User: The target is a bacterial HpcH/HpaI aldolase: MTTFDDRENAFEAKFARDENLRFTATARRNRYLGVWAAEKLGLSGPDADAYVKDVIRSDFLEPGDEDVIAKVLTDFKAKGVPVEDKELRRKLLELTGQALAEIEAGK
The starting minibinder is: SMEDVRDLLADFLLVVEAAIEYAVELLGNLVEAVRRAIREGTEESVREAERAYDRYIMLLRNQERSNRDPLNRIMEKYREAMQ

Predicted complex (target, then binder):
């Protein structure tokens, strides 16, 4: 009986932790993406900070990859930055993995 | 270490700042949508105001959900640093 109750509580905690992991990883990944993209756009100081926040917020309402990819590609096109969709998606995958690994390591 | 705590706080602050700035934008959009609905009184203008409100509430709910883990992590690191 106590093992049944413990199992249910552990399941609920695990589910909540996995959900928080997704949101935390997405915010961290988008911070890294924003920093990298700001550099490509030639931004510095307050302008770079503002851009990073714009990237972070792109997934606040609807988590996913496509909105942030579309935003960064649009910004790159406007500034003539020669980064294509395929390269951006590869960078996003890299940064997602980095964010997840850091969070799992307690960083 | 307190360096770890400061790093986590800096990351958390940046996310919170982004959320605050977006919330101000969504609230402004809501105010304008409500004003339009008062002026026009059409079903479409009321639906637009409802959508603006839903976006604002969604931001709050998603931020509440996403902020607990970073805050817990900060408190864990703080307690470790104070041992």
């Amino acid at each position: 009986m106590t093992t049944f109750d413990d199992r249910e509580n552990a399941f609920e905690a695990k589910f909540a932790r996995d959900e928080n992991l997704r949101f935390t990883a997405t915010a961290r990944r988008n911070r890294y993406l924003g920093v990298w993209a700001a550099e490509k756009l030639g931004l510095s100081g307050p302008d770079a900070d503002a851009y990073v926040k714009d990237v972070i917020r792109s997934d606040f309402l609807e988590p996913g990859d496509e909105d942030v990819i579309a935003k960064v590609l649009t910004d790159f096109k406007a500034k003539g930055v020669p980064v294509e969709d395929k390269e951006l998606r590869r960078k996003l995958l890299e940064l997602t993995g980095q964010a997840l690994a850091e969070i799992e390591a307690g960083k | 270490s307190m360096e770890d705590v400061r790093d986590l706080l800096a990351d958390f602050l940046l996310v919170v700042e982004a959320a605050i700035e977006y919330a101000v934008e969504l609230l402004g959009n809501l105010v304008e949508a409500v004003r339009r609905a008062i002026r026009e009184g059409t079903e479409e203008s009321v639906r637009e105001a409802e959508r603006a409100y839903d976006r604002y509430i969604m931001l709050l709910r998603n931020q509440e959900r996403s902020n607990r883990d970073p805050l817990n992590r900060i408190m864990e690191k703080y307690r470790e640093a104070m041992q």
Where do they meet?

Model: Two binder helices lie across a largely helical site. Target F23, F60 and L61 offer nonpolar surface, while target E19, R31, K53 and R57 form salt bridges with the binder. All structures and outcomes here come from computation, not experiment. Each variant is compared with the reference, the best design so far.

User: What does D69A do?

Model: Binder D69, in helix 2, rests against target N20. The change is expected to help, and it is kept. Alanine still meets N20, and binder R73 gains a hydrogen bond to the backbone of target I103. A methyl group may be easier to bury here than a carboxylate.

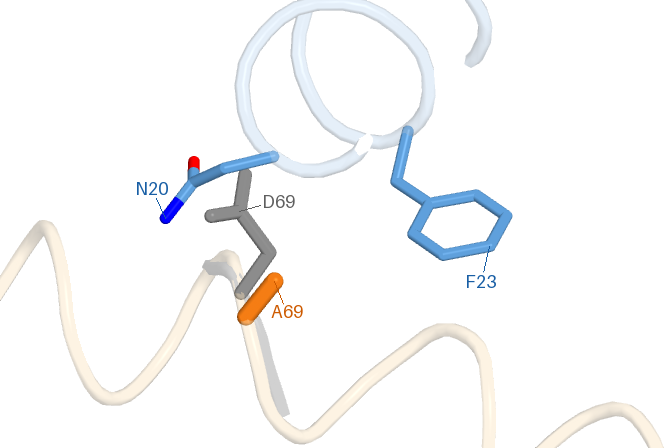
D69A near target N20 and F23, with the old binder overlaid on the new pose, the old side chain gray, the new one orange and target residues blue. In every panel, a dashed line is a polar contact in that particular model; the text goes by what most predictions agree on, which may be fewer bonds.

User: And R73F?

Model: Binder R73, in helix 2, makes that bond to target I103. Predicted affinity is higher with phenylalanine, which joins the reference. The ring lies against target A16, R17 and N20, and binder F12 and V15 now reach target F23. Broad packing seems to be worth more here than the hydrogen bond.

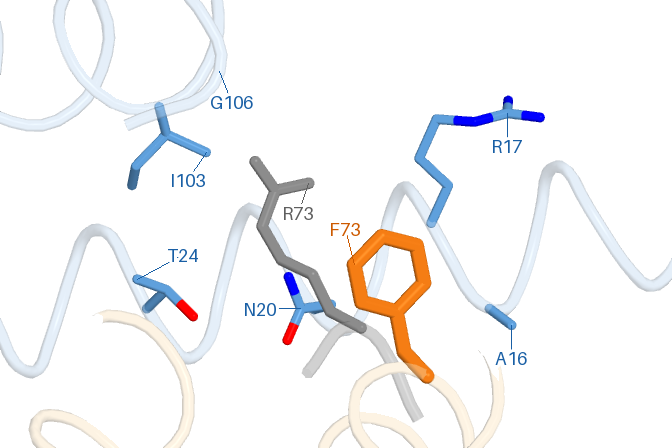
R73F with target A16, R17, N20 and I103.

User: What about A19G+Y22F+Q63M?

Model: Binder A19 and Y22 in helix 1 and Q63 in helix 2 all touch target F60, and Y22 also meets target R57 and L61. The combination is computed to be unfavorable and is dropped. Binder F22 and M63 retain those partners, but G19 only grazes F60. Glycine may cost packing and helix stability, though its effect isn't isolated.

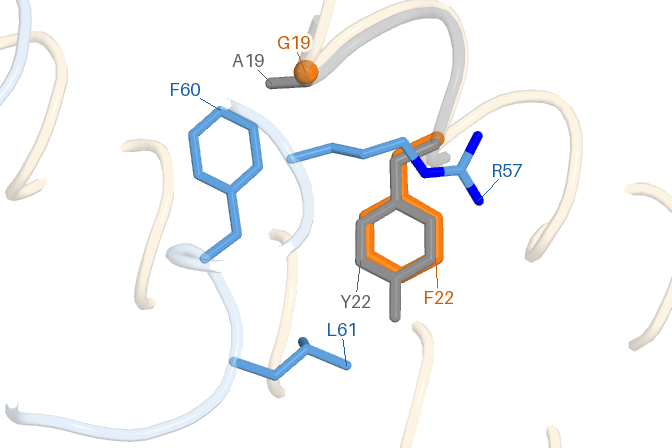
Y22F and A19G beside target R57, F60 and L61.

User: How does M58W fare?

Model: Binder M58, in helix 2, leans on target L61. This variant is much less likely to bind, by the model, so methionine stays. Tryptophan trades that packing for a hydrogen bond to the L61 backbone. Its rigid ring probably fits this target loop less well than a flexible chain.

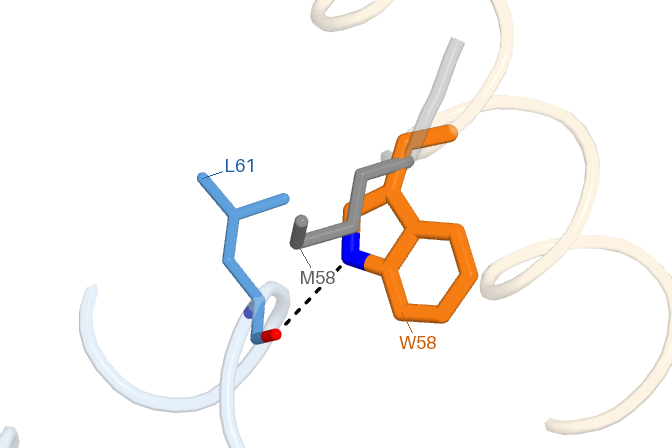
M58W next to target L61.

User: And its neighbor, L59F?

Model: Binder L59 sits against target F60. The change is expected to hurt badly and is left out. Phenylalanine still meets F60, but binder R55 and M58 lose target L61, and binder N62 loses its bond to the F60 backbone. The extra bulk may push the loop away.

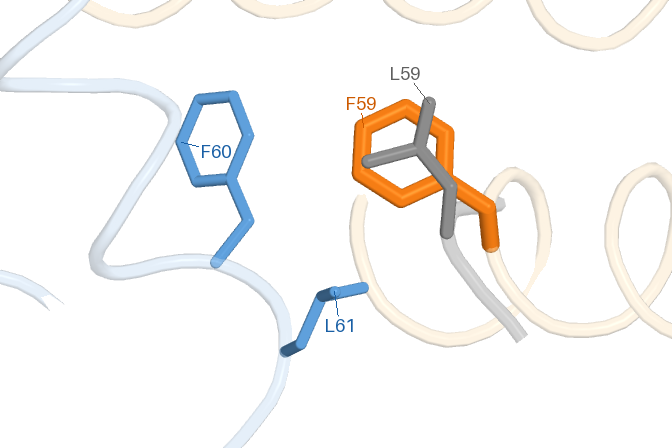
L59F with target F60 and L61.

User: What happens with N62V?

Model: Binder N62, in helix 2, hydrogen-bonds to the backbone of target F60 and L61. Predicted affinity is far lower, and asparagine remains. Valine only brushes F60, and its side chain cannot form hydrogen bonds, which likely removes an anchor on the loop.

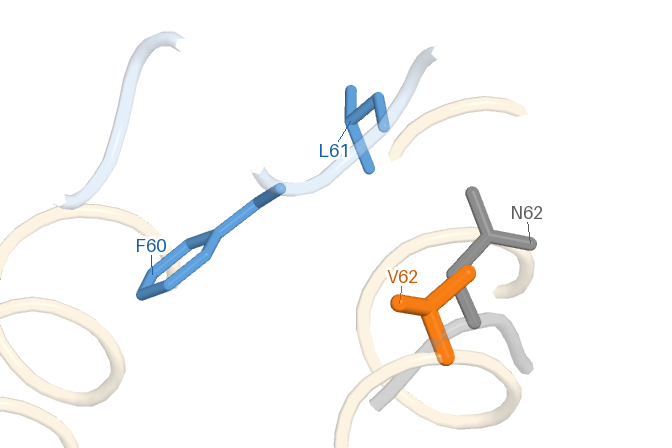
N62V beside target F60 and L61.

User: What about F73M?

Model: Binder F73 contacts target A16, R17 and N20. Methionine is computed to be unfavorable, so the ring stays. The new side chain makes only glancing contact with target L21, T24 and I103, suggesting that a flat aromatic surface fills this spot better.

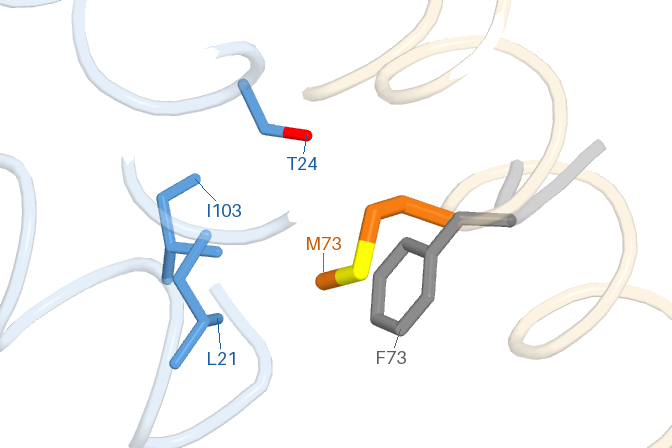
F73M near target L21, T24 and I103, with the old binder overlaid on the new pose.

User: And F12V?

Model: Binder F12, in helix 1, touches target F23. By the model, this variant is far less likely to bind, and it is set aside. Valine hardly reaches F23. Lost aromatic packing may matter, as may valine's weaker preference for helices.

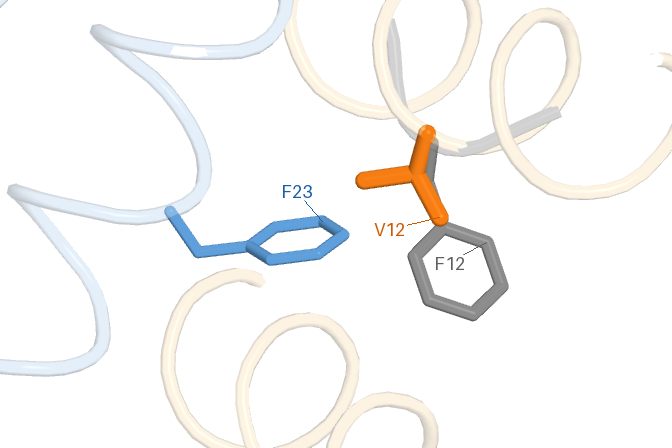
F12V next to target F23.

User: What does P70T do?

Model: Binder P70, within helix 2, lies against target N20 and F23. The change is computed to be favorable and is carried forward. Threonine only skims target F23 and T24, and binder F12 and V15 lose contact with F23. Binder D11 shifts from target T24 to R28, while binder R65 pairs with target E19, though near the like-charged target R22. Removing proline may relax the helix and let the binder settle differently.

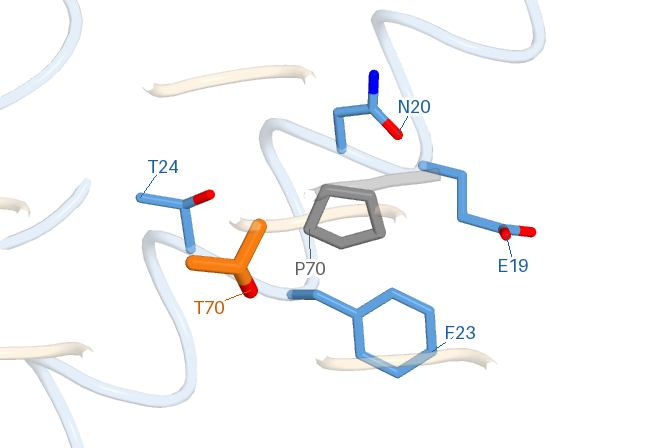
P70T with target E19, N20, F23 and T24.

User: How about E17K+A69F+E76V?

Model: Binder E17, in helix 1, forms a salt bridge with target K53. In helix 2, binder A69 meets target N20 and F23, and binder E76 grazes target R17. Together the changes are expected to hurt, and none is kept. Binder K17 and V76 have no lasting target contact, while F69 adds target E19 to alanine's partners. The lost salt bridge or crowding by the ring could be responsible, but their effects can't be separated.

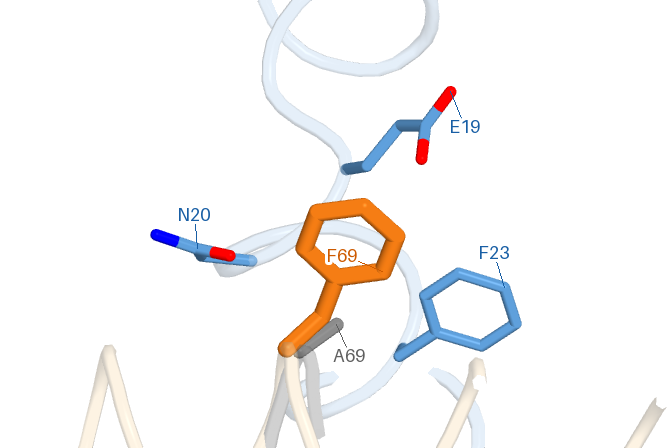
A69F beside target E19, N20 and F23.

User: And D7S?

Model: Binder D7, in helix 1, just reaches target R28. Predicted affinity is about the same, so the reference stands. Serine hydrogen-bonds to R28, perhaps an even trade for a loose charge attraction.

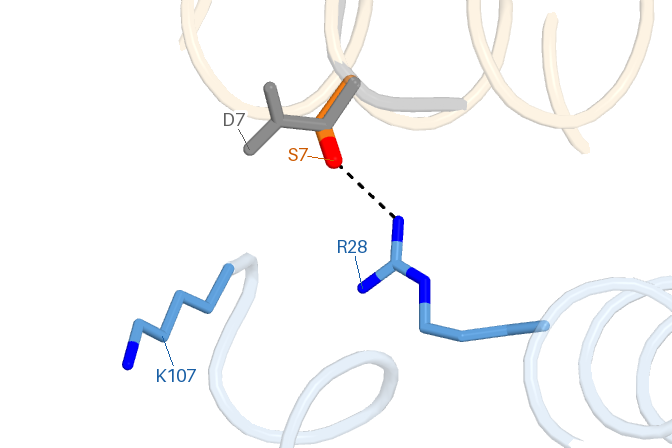
D7S near target R28 and K107.

User: What about Q63R?

Model: Binder Q63 rests on target F60. The change is computed to be roughly neutral and isn't adopted. Arginine keeps the contact, probably because either side chain can lay its methylene groups against the ring.

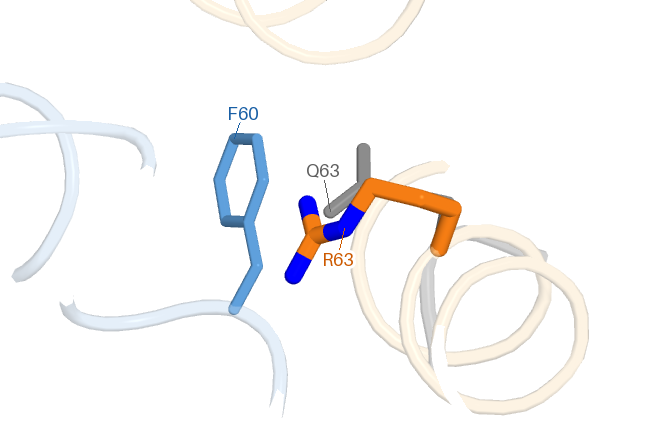
Q63R next to target F60.

User: How does D4L+D7S+M58K fare?

Model: Early in helix 1, binder D4 touches target G106 and binder D7 grazes target R28, while binder M58 meets target L61. This variant is more likely to bind, by the model, and becomes the reference.

Binder L4 nestles against target I103, G106 and K107, and binder S7 hydrogen-bonds to target R28 and the K107 backbone. Binder K58 keeps target L61 and adds a salt bridge to target E62. Binder S1 also bonds to the backbone of target G106, and binder L8 reaches target T24 and I103. A better grip on the target's C-terminal end and the new charge pair may both contribute. D7S alone makes little difference, and neither other change is isolated.

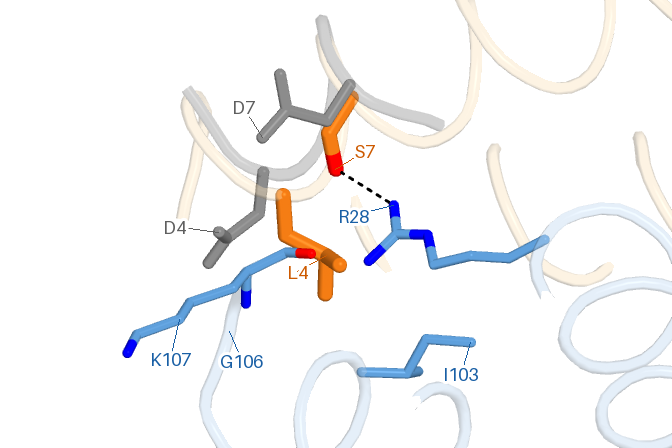
D4L and D7S with target R28, I103, G106 and K107.

User: What does Y22V do?

Model: Binder Y22 spans target R57 and L61. Predicted affinity is much lower, so tyrosine is retained. Valine meets target R57 and F60 but not L61. Binder L14 loses target K53 and I56, and binder A18 loses K53, although binder E21 gains a salt bridge to target R57. The long aromatic side chain probably helps seat helix 1.

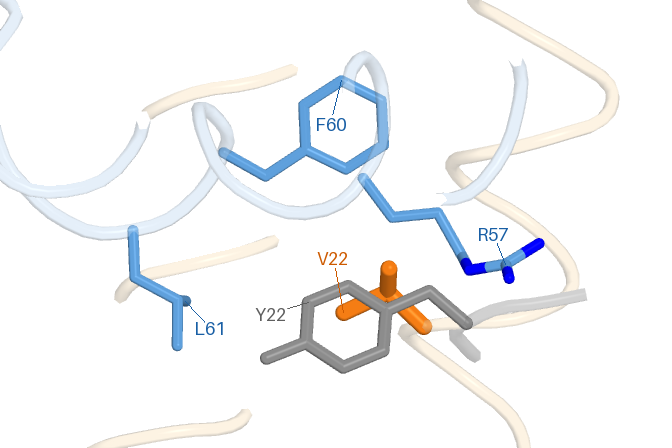
Y22V beside target R57, F60 and L61.

User: And L13E?

Model: Binder L13, in helix 1, has no persistent target contact. The change is expected neither to help nor to hurt, and leucine stays. Glutamate finds no partner either, though binder Y22 picks up target F60. The position probably faces away from the site.

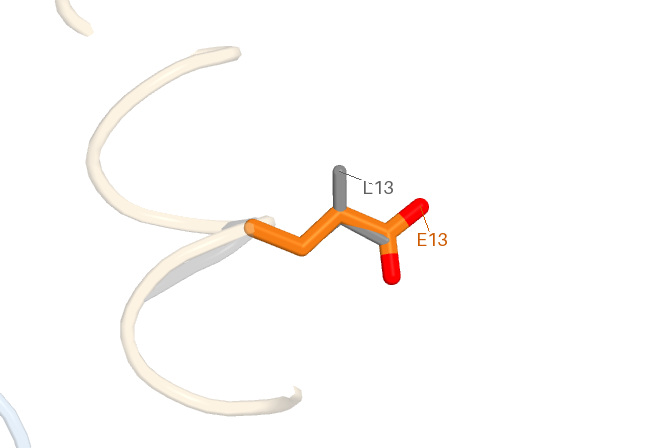
L13E, with no target residue near enough to draw.

User: What about S66M?

Model: Binder S66, in helix 2, touches target F23. The variant is about as likely to bind, by the model, so the reference is unchanged. Methionine reaches target F60 as well as F23. Binder Y22 and N62 gain target F60 and P63, respectively, while binder A18 loses target I56. The contacts don't explain why the added packing brings no benefit.

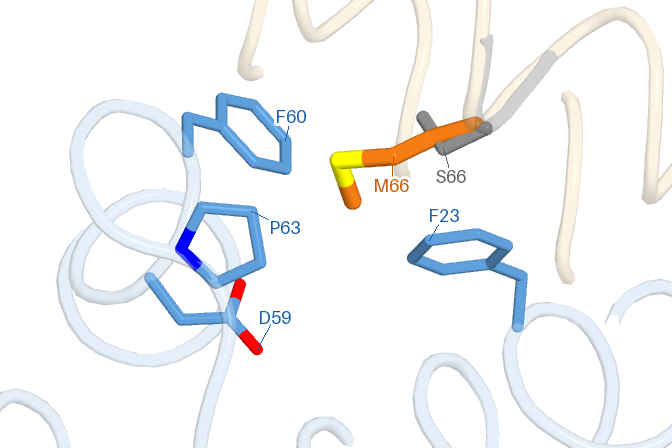
S66M with target F23, D59, F60 and P63.

User: Which design comes out best overall?

Model: The one carrying D4L+D7S+M58K+D69A+P70T+R73F. Its predicted affinity is far higher than the start's, and its interface is modelled with confidence.
Its sequence is: SMELVRSLLADFLLVVEAAIEYAVELLGNLVEAVRRAIREGTEESVREAERAYDRYIKLLRNQERSNRATLNFIMEKYREAMQ

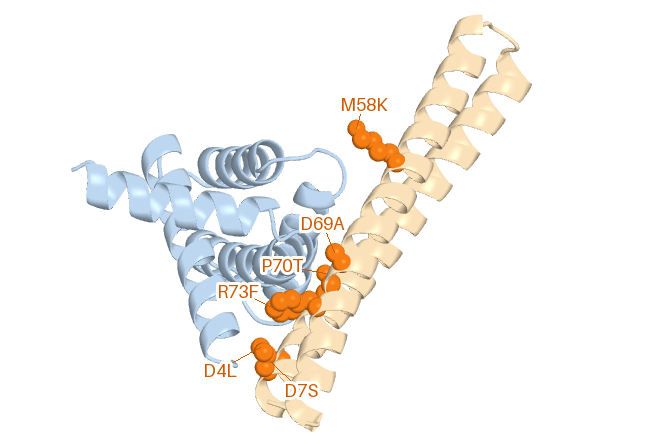
The final complex, with the target pale blue, the binder pale orange and side chains that differ from the start as orange spheres.

User: So what does this target want from a binder?

Model: The predictions favor a close fit around target F60 and L61. On the binder, that means asparagine at 62 for backbone hydrogen bonds, leucine at 59 and tyrosine at 22, with small nonpolar residues at 15, 18 and 19. A flexible chain suits 58, where lysine can also reach target E62.

Toward target N20 and F23, they favor alanine over aspartate at binder 69, threonine over proline at 70, and phenylalanine at 73, which ends up against target N20, L21, T24 and I103. Phenylalanine is also preferred to valine at binder 12, though the final contacts don't show why.

In the best model, binder D11, E21 and E25 pair with target R28, R31, K53 and R57, and binder L4 and S7 hold the target's C-terminal end, with their benefit seen only alongside M58K. Binder positions 13, 63 and 66 tolerate the substitutions tried singly. The predictions argue against bulky rings at binder 58 or 59, shrinking the aromatics at 12 or 22, and giving up the hydrogen bonds at 62.